The binder covered a stretch of strands and loops on dihydrodipicolinate reductase from Rhodobacterales, a surface rich in aromatic side chains, with charged residues in the loops. Every structure and outcome here came from prediction; nothing was measured.

This was the target: MRCLMLIPLIAALNGPLLAAEPLNAEQFDRYTQGRTLFYGFGGSMYGVERYLPGRRVIWSFLDGRCQEGSWYEDAGRICFIYENRGDPQCWSFELAPGGLTARFEDDPASTELYEAEDIGEKMLCYGPDAGV

And this was the starting design, a minibinder of 74 residues: MDRRERRRAFYRLLRKHFRKNLSKDEIRYLARKAETMSFREVFRHFKKIARRKGLTRRSLYAKFLRYLFRFYIR

This is the structural model for those sequences.
């Protein structure tokens, strides 16, 4: 039996995602609620988000400053609004074997974030400015 | 906003927030690359500059991504 690993390897390079649609609100909530997830880009950590009941969130850019917000679904995307920000930011989330991946508004040239491996790291928020 | 206006706006944004970490020439270089390169490639250029300067803090990288993201989205 010829090993077909080359063919599956090529397919894995071209289509690592499951044949699944982006997560809807219920699926996203089920996966995220009660969790603190770190997100990376390009081999570096981008930020961390804590998911709270009522579709509330707390976000940090890993500088000890945290900002509160909420999320909702719009047209198959998960949109985030933070208290100290104007416009919502909308993402298409897909669940892969390694966790979530997120694309900004389905733009193929845009940011693709990935859920970082859970190493037990805690989210840090310092003082009054930590809530932003 | 056309490309040149966005590049100038991005240059000013980087000057405002990164002048203690990056030189004027380094910021000008990154702003020019952002006009023609992908998000991922501009970030790679930033990381090279930062490493050469010994600036490898995770929060600095996240900060740069925050403002680079604004350039590509808004």
């Amino acid at each position: 039996m010829r090993c077909l690993m080359l063919i599956p390897l090529i397919a894995a390079l071209n289509g690592p995602l499951l044949a699944a649609e982006p997560l809807n609100a219920e699926q996203f909530d089920r996966y995220t609620q009660g969790r603190t997830l770190f997100y990376g880009f390009g081999g570096s950590m981008y930020g961390v988000e804590r998911y709270l009941p009522g579709r509330r969130v707390i976000w940090s850019f890993l500088d000890g400053r945290c900002q509160e917000g909420s999320w909702y679904e719009d047209a198959g995307r998960i949109c985030f609004i933070y208290e100290n920000r104007g416009d919502p930011q909308c993402w298409s989330f897909e669940l892969a074997p390694g966790g979530l991946t997120a694309r900004f508004e389905d733009d193929p040239a845009s940011t693709e974030l990935y859920e970082a491996e859970d190493i037990g790291e805690k989210m840090l928020c310092y003082g009054p400015d930590a809530g932003v | 906003m056309d490309r040149r206006e966005r590049r100038r706006a991005f240059y000013r944004l980087l000057r405002k927030h990164f002048r203690k970490n990056l030189s004027k020439d380094e910021i000008r270089y990154l702003a020019r690359k952002a006009e023609t390169m992908s998000f991922r490639e501009v970030f790679r250029h930033f990381k090279k500059i930062a490493r050469r300067k010994g600036l490898t803090r995770r929060s600095l990288y996240a900060k740069f991504l925050r403002y680079l993201f604004r350039f590509y989205i808004r």

The binder's third helix lay against target F41 and its neighbours, while its fourth reached across target Y46, F61, W91 and F104. Each step was made on the best design so far and judged against it.

Step one paired the swaps R40P and R66M. The two arginines had rested on target F41 and F61, respectively. The combination was predicted to be damaging, and the binder could no longer be placed reliably. Proline may have disturbed the third helix, though its effect could not be separated from the methionine's.

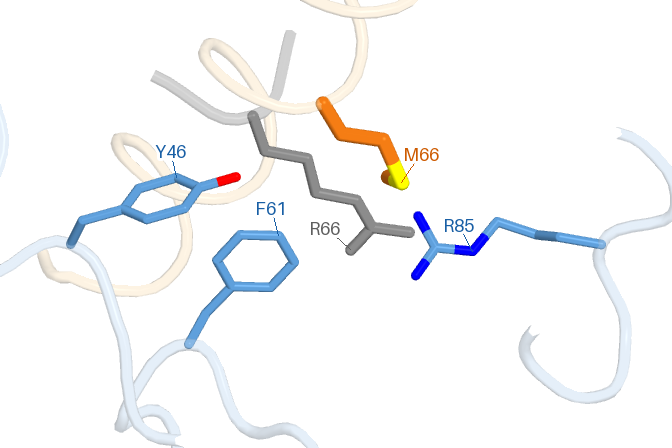
R66M near target Y46, F61 and R85, with the old side chain gray, the new one orange and target residues blue. Each close-up shows one of several predicted models, with close polar atoms joined by dashes; some don't hold up in repeat predictions, and the text doesn't count them.

Step two, F43Y, added a hydroxyl to a ring that lay against target F41 and S44. It was predicted to be tolerated, with no real gain, and was not kept. The binder sat differently, however, with its tyrosine against target F104 and S110, so a similar outcome concealed a different interface.

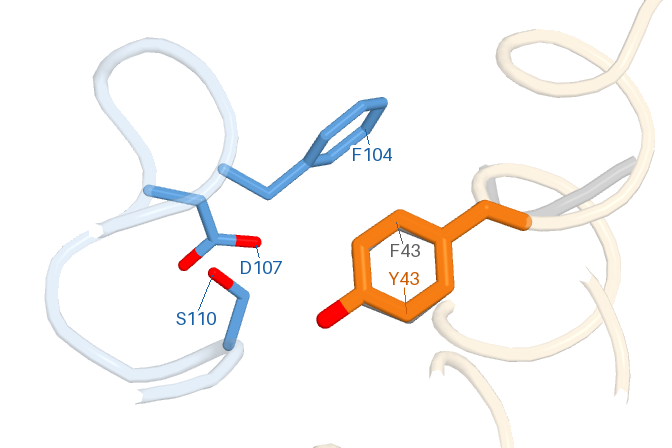
F43Y near target F104, D107 and S110, with the old binder laid onto the new pose.

In step three, L65R replaced a leucine nestled against target F41 and Y46. This swap was predicted to be damaging. No dependable arrangement emerged, plausibly because a long, charged side chain suited that aromatic patch poorly.

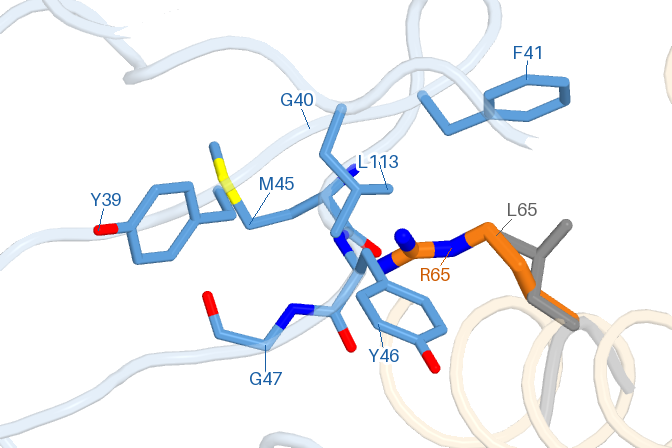
L65R overlaid on the earlier pose, near target F41, Y46 and L113.

Step four combined R51K and F69I. Binder R51 had no regular partner, whereas F69 leaned on target W91 and T111. Together the swaps were predicted to be damaging, and the binder's placement became uncertain. Isoleucine may have lacked the broad face that phenylalanine offered the tryptophan.

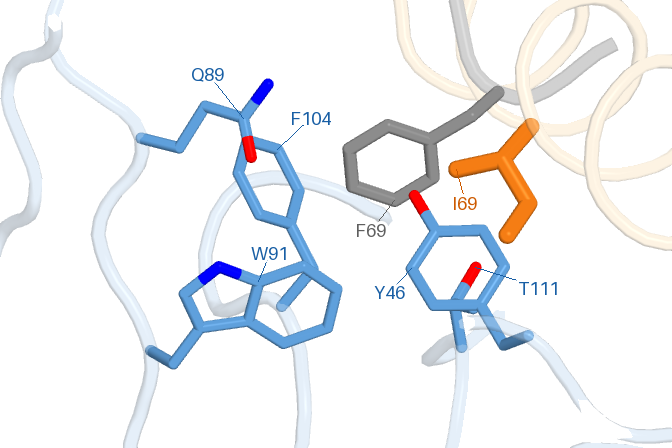
F69I beside target Y46, W91, F104 and T111.

Next came Y61F with R66Y. Binder Y61 had only grazed target S44, and binder R66 had lain on target F61. The pair was predicted to be tolerated, ranking about level, and the starting design stayed. Without a trustworthy model of the complex, contacts could not explain why.

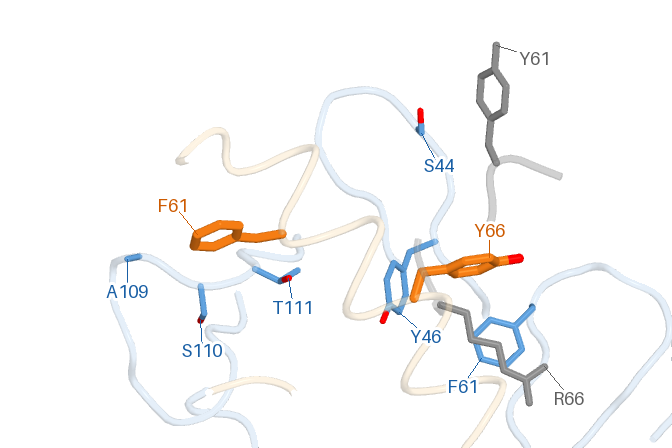
R66Y and Y61F with target S44, Y46 and F61.

Step six made R40E and F43L, where both old residues touched target F41 and the phenylalanine also met target S44. The prediction was that this would be damaging. The binder found no clear position; the reversed charge, the lost ring or both could have been responsible.

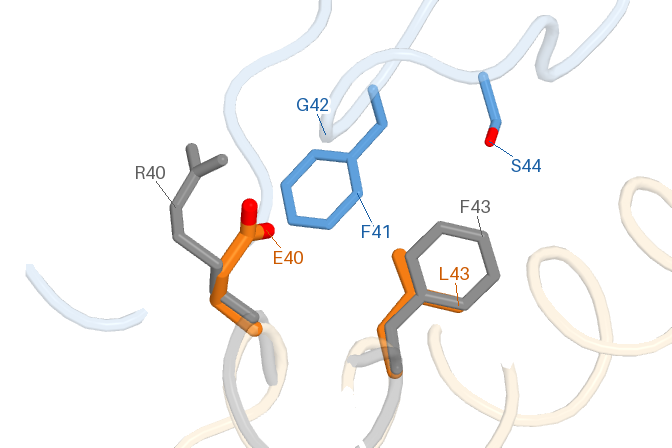
R40E and F43L overlaid on the earlier pose, near target F41, G42 and S44.

Step seven joined L65R to R66H, changing the leucine on target F41 and Y46 and the arginine on target F61. These swaps were predicted to be damaging, again leaving the complex unresolved. Since L65R had fared badly alone, charge at the aromatic patch was a likely contributor.

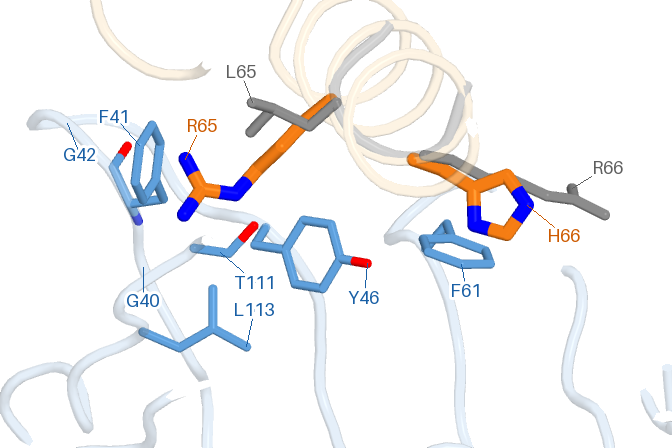
L65R and R66H overlaid on the earlier pose, near target F41, Y46 and F61.

In step eight, A62R enlarged an alanine that sat on target Y46, and F69I removed the ring beside target W91 and T111. The result was predicted to be damaging, with no convincing placement. Crowding at one position and lost packing at the other were both possible causes.

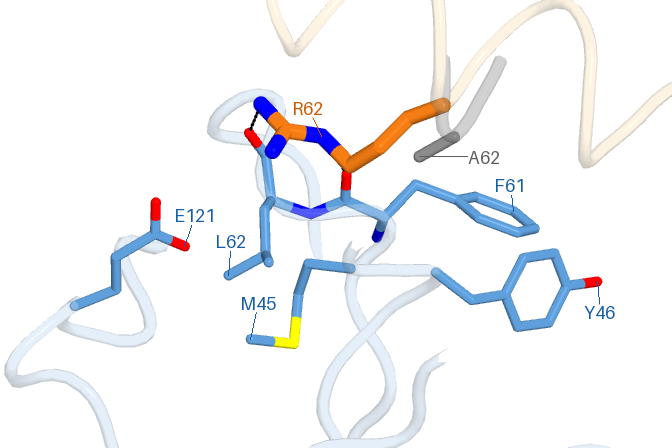
A62R among target M45, Y46, F61 and L62.

Step nine, R40Y with R66Y, put tyrosines where arginines had touched target F41 and F61. This was predicted to be damaging, and the binding geometry was uncertain. R66Y had been tolerated in different company, so suspicion fell on R40Y, although it was never tried alone.

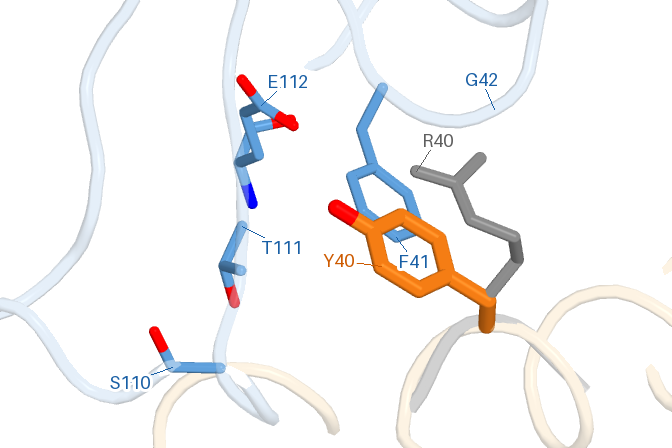
R40Y overlaid on the earlier pose, near target F41, T111 and E112.

Step ten brought R44Q and L65I. Binder R44 had made no lasting contact, while L65 lay on target F41 and Y46. The pair was predicted to be advantageous, and both swaps were carried forward. Isoleucine kept the same aromatic partners, glutamine hydrogen-bonded to the backbone of target G42, and binder F43 now touched that glycine too. The new bond or a better hydrophobic fit may have helped, but neither swap could claim the credit alone.

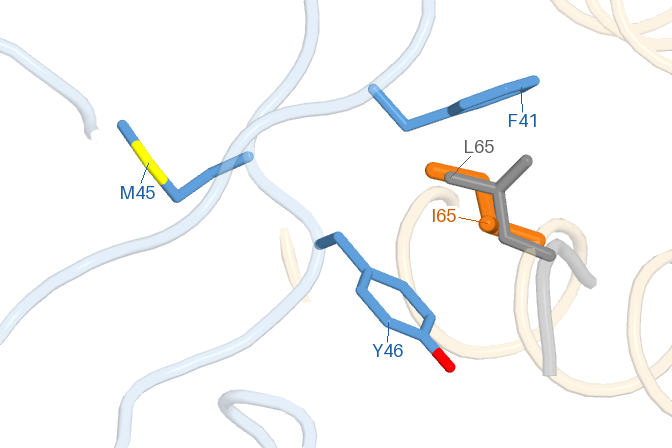
L65I against target F41, M45 and Y46.

Step eleven was F39L, at a ring that by then touched target F41, S110 and T111. It was predicted to be strongly advantageous and joined the best design so far. Leucine kept target F41 and S110 but let go of T111, while binder R58 regained a contact with target L62. Perhaps the smaller side chain let the helices settle better, though the contacts hardly explained so large a gain.

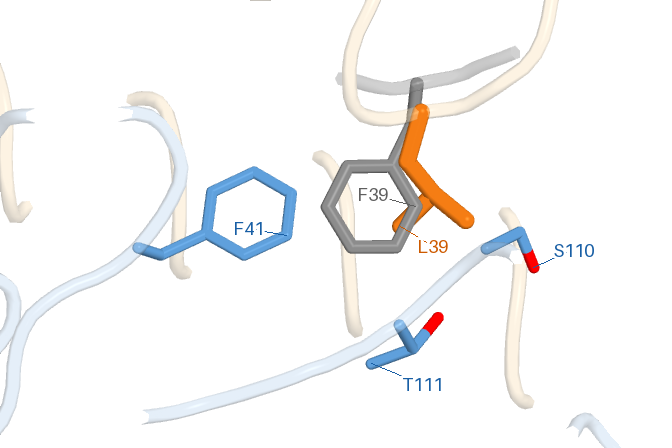
F39L beside target F41, S110 and T111.

Step twelve coupled A62R with Y72F. The alanine now touched target Y46 and F61, and the tyrosine had no consistent partner. This pairing was predicted to be damaging. Binder F72 merely brushed target F104, while R62 took over target M45 and L62 from binder R58. Target D63 gained a salt bridge to binder R66 but lost its contact with binder S59. The new arginine seemed to be competing with a neighbour.

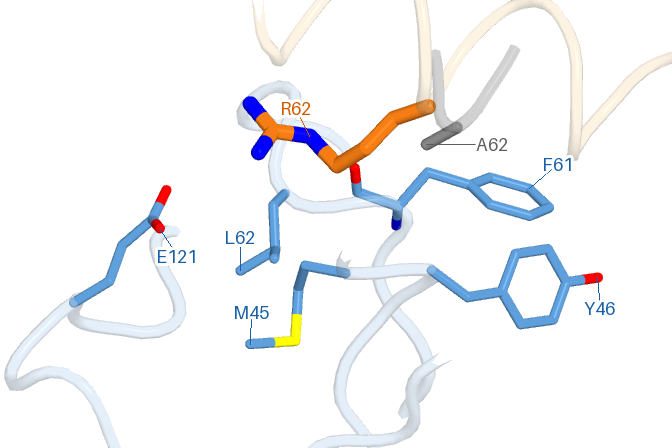
A62R with target M45, Y46, L62 and E121.

What about A62R alone, replacing that same alanine on target Y46 and F61? Step thirteen was predicted to be severely damaging. The arginine reached target M45 and L62 and hydrogen-bonded to the backbone of target F61, but binder R58 and S59 lost the same packing as before. The added bond apparently could not repay that displacement.

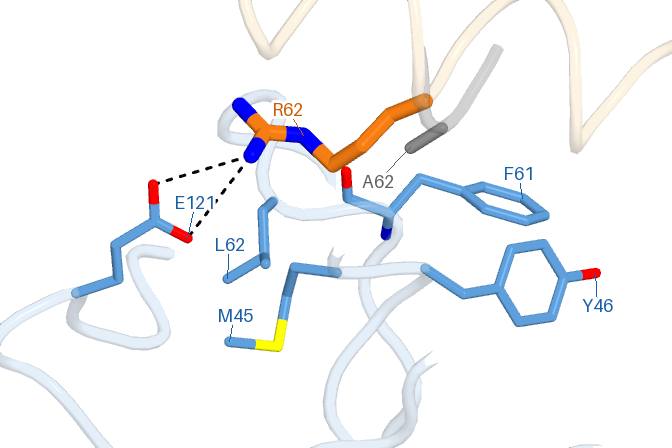
A62R beside target M45, F61 and L62.

Step fourteen made K47I and R58M. The lysine had hydrogen-bonded to the backbone of target G42; the arginine had lain along target M45 and L62 and formed a salt bridge with target E121. The swaps were predicted to be damaging. Isoleucine held no stable contact, while methionine kept the hydrophobic partners and added target I119, without the salt bridge. Binder S59 and A62 also lost target D63 and F61, respectively. Extra hydrophobic contact was probably a poor trade for the polar links.

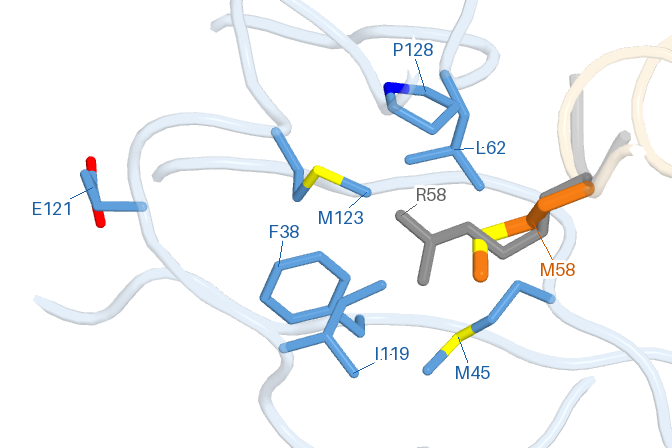
R58M among target M45, L62, I119 and E121.

In step fifteen, K24E reversed a charge on the second helix, where the lysine had no steady hold on the target. It was predicted to be tolerated, essentially neutral, and was not retained. Glutamate found no partner either, which probably explained the indifference.

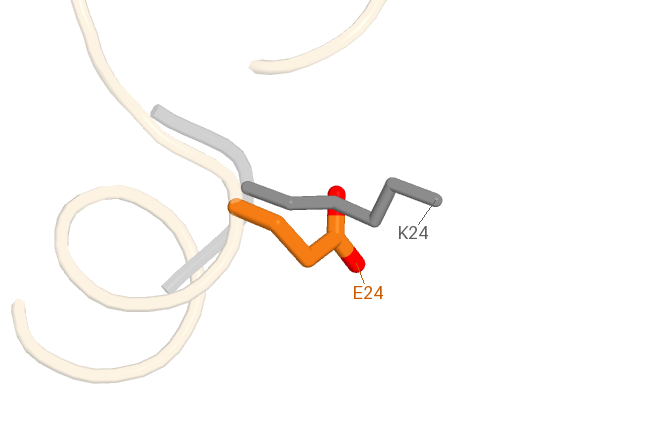
K24E, with no target residue close enough to draw.

Step sixteen introduced L68M and R70E on the fourth helix, where neither old residue consistently met the target. Predicted to be advantageous, the two entered the best design so far. Methionine reached target F41 and glutamate just skimmed target R85, although binder A62 lost target F61. Flexible packing against the ring and attraction between opposite charges were both plausible contributors.

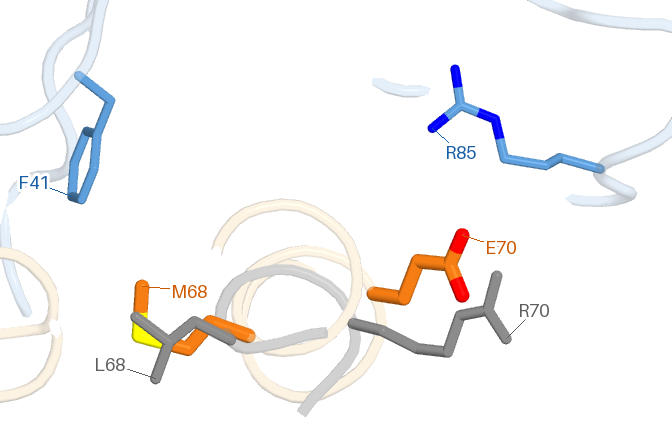
R70E and L68M with target F41 and R85.

Step seventeen applied A62R to this design, in which the alanine rested on target Y46. The swap was predicted to be highly damaging. Arginine lay on target M45 and L62 and hydrogen-bonded to the backbones of target F61 and L62, and binder R66 formed a salt bridge with target D63. Yet binder R58 lost target M45, L62 and E121, suggesting again that the new contacts displaced more valuable ones.

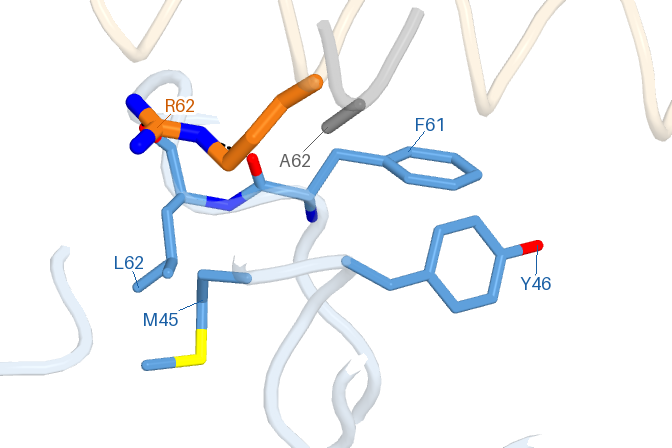
A62R near target M45, Y46, F61 and L62.

The overall best design therefore carried F39L, R44Q, L65I, L68M and R70E. It ranked far above the start, with a confidently predicted interface.

Its sequence was: MDRRERRRAFYRLLRKHFRKNLSKDEIRYLARKAETMSLREVFQHFKKIARRKGLTRRSLYAKFIRYMFEFYIR

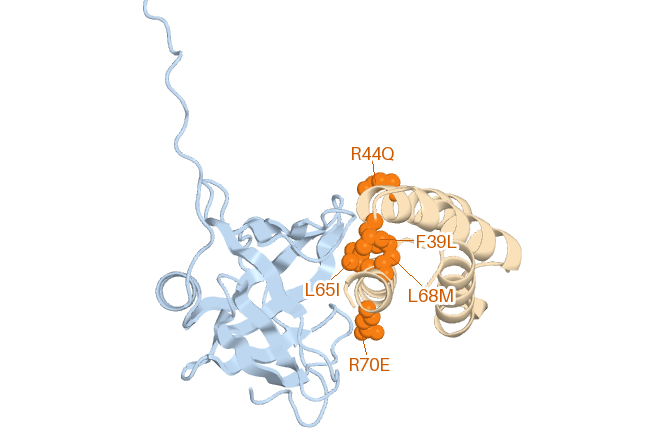
The whole final complex, with the target pale blue, the binder pale orange and side chains that differ from the start as orange spheres.

So what did this target want from a binder? The predictions favored a hydrophobic centre, with binder F43, I65, M68 and F69 gathered around target F41, I65 and F69 also covering target Y46, and I73 meeting target W91 and F104. They preferred leucine to phenylalanine at binder position 39, and a small alanine to arginine at 62.

Around that centre they favored polar links: binder Q44 and K47 to the backbone of target G42, and salt bridges from binder R40, R58 and R74 to target E112, E121 and D87, respectively. The clearest things to avoid were arginine at binder position 65 and arginine at 62, where it appeared to crowd out R58. Replacing binder R40, K47, R58 or F69 also looked unfavorable, although that evidence came only from paired swaps.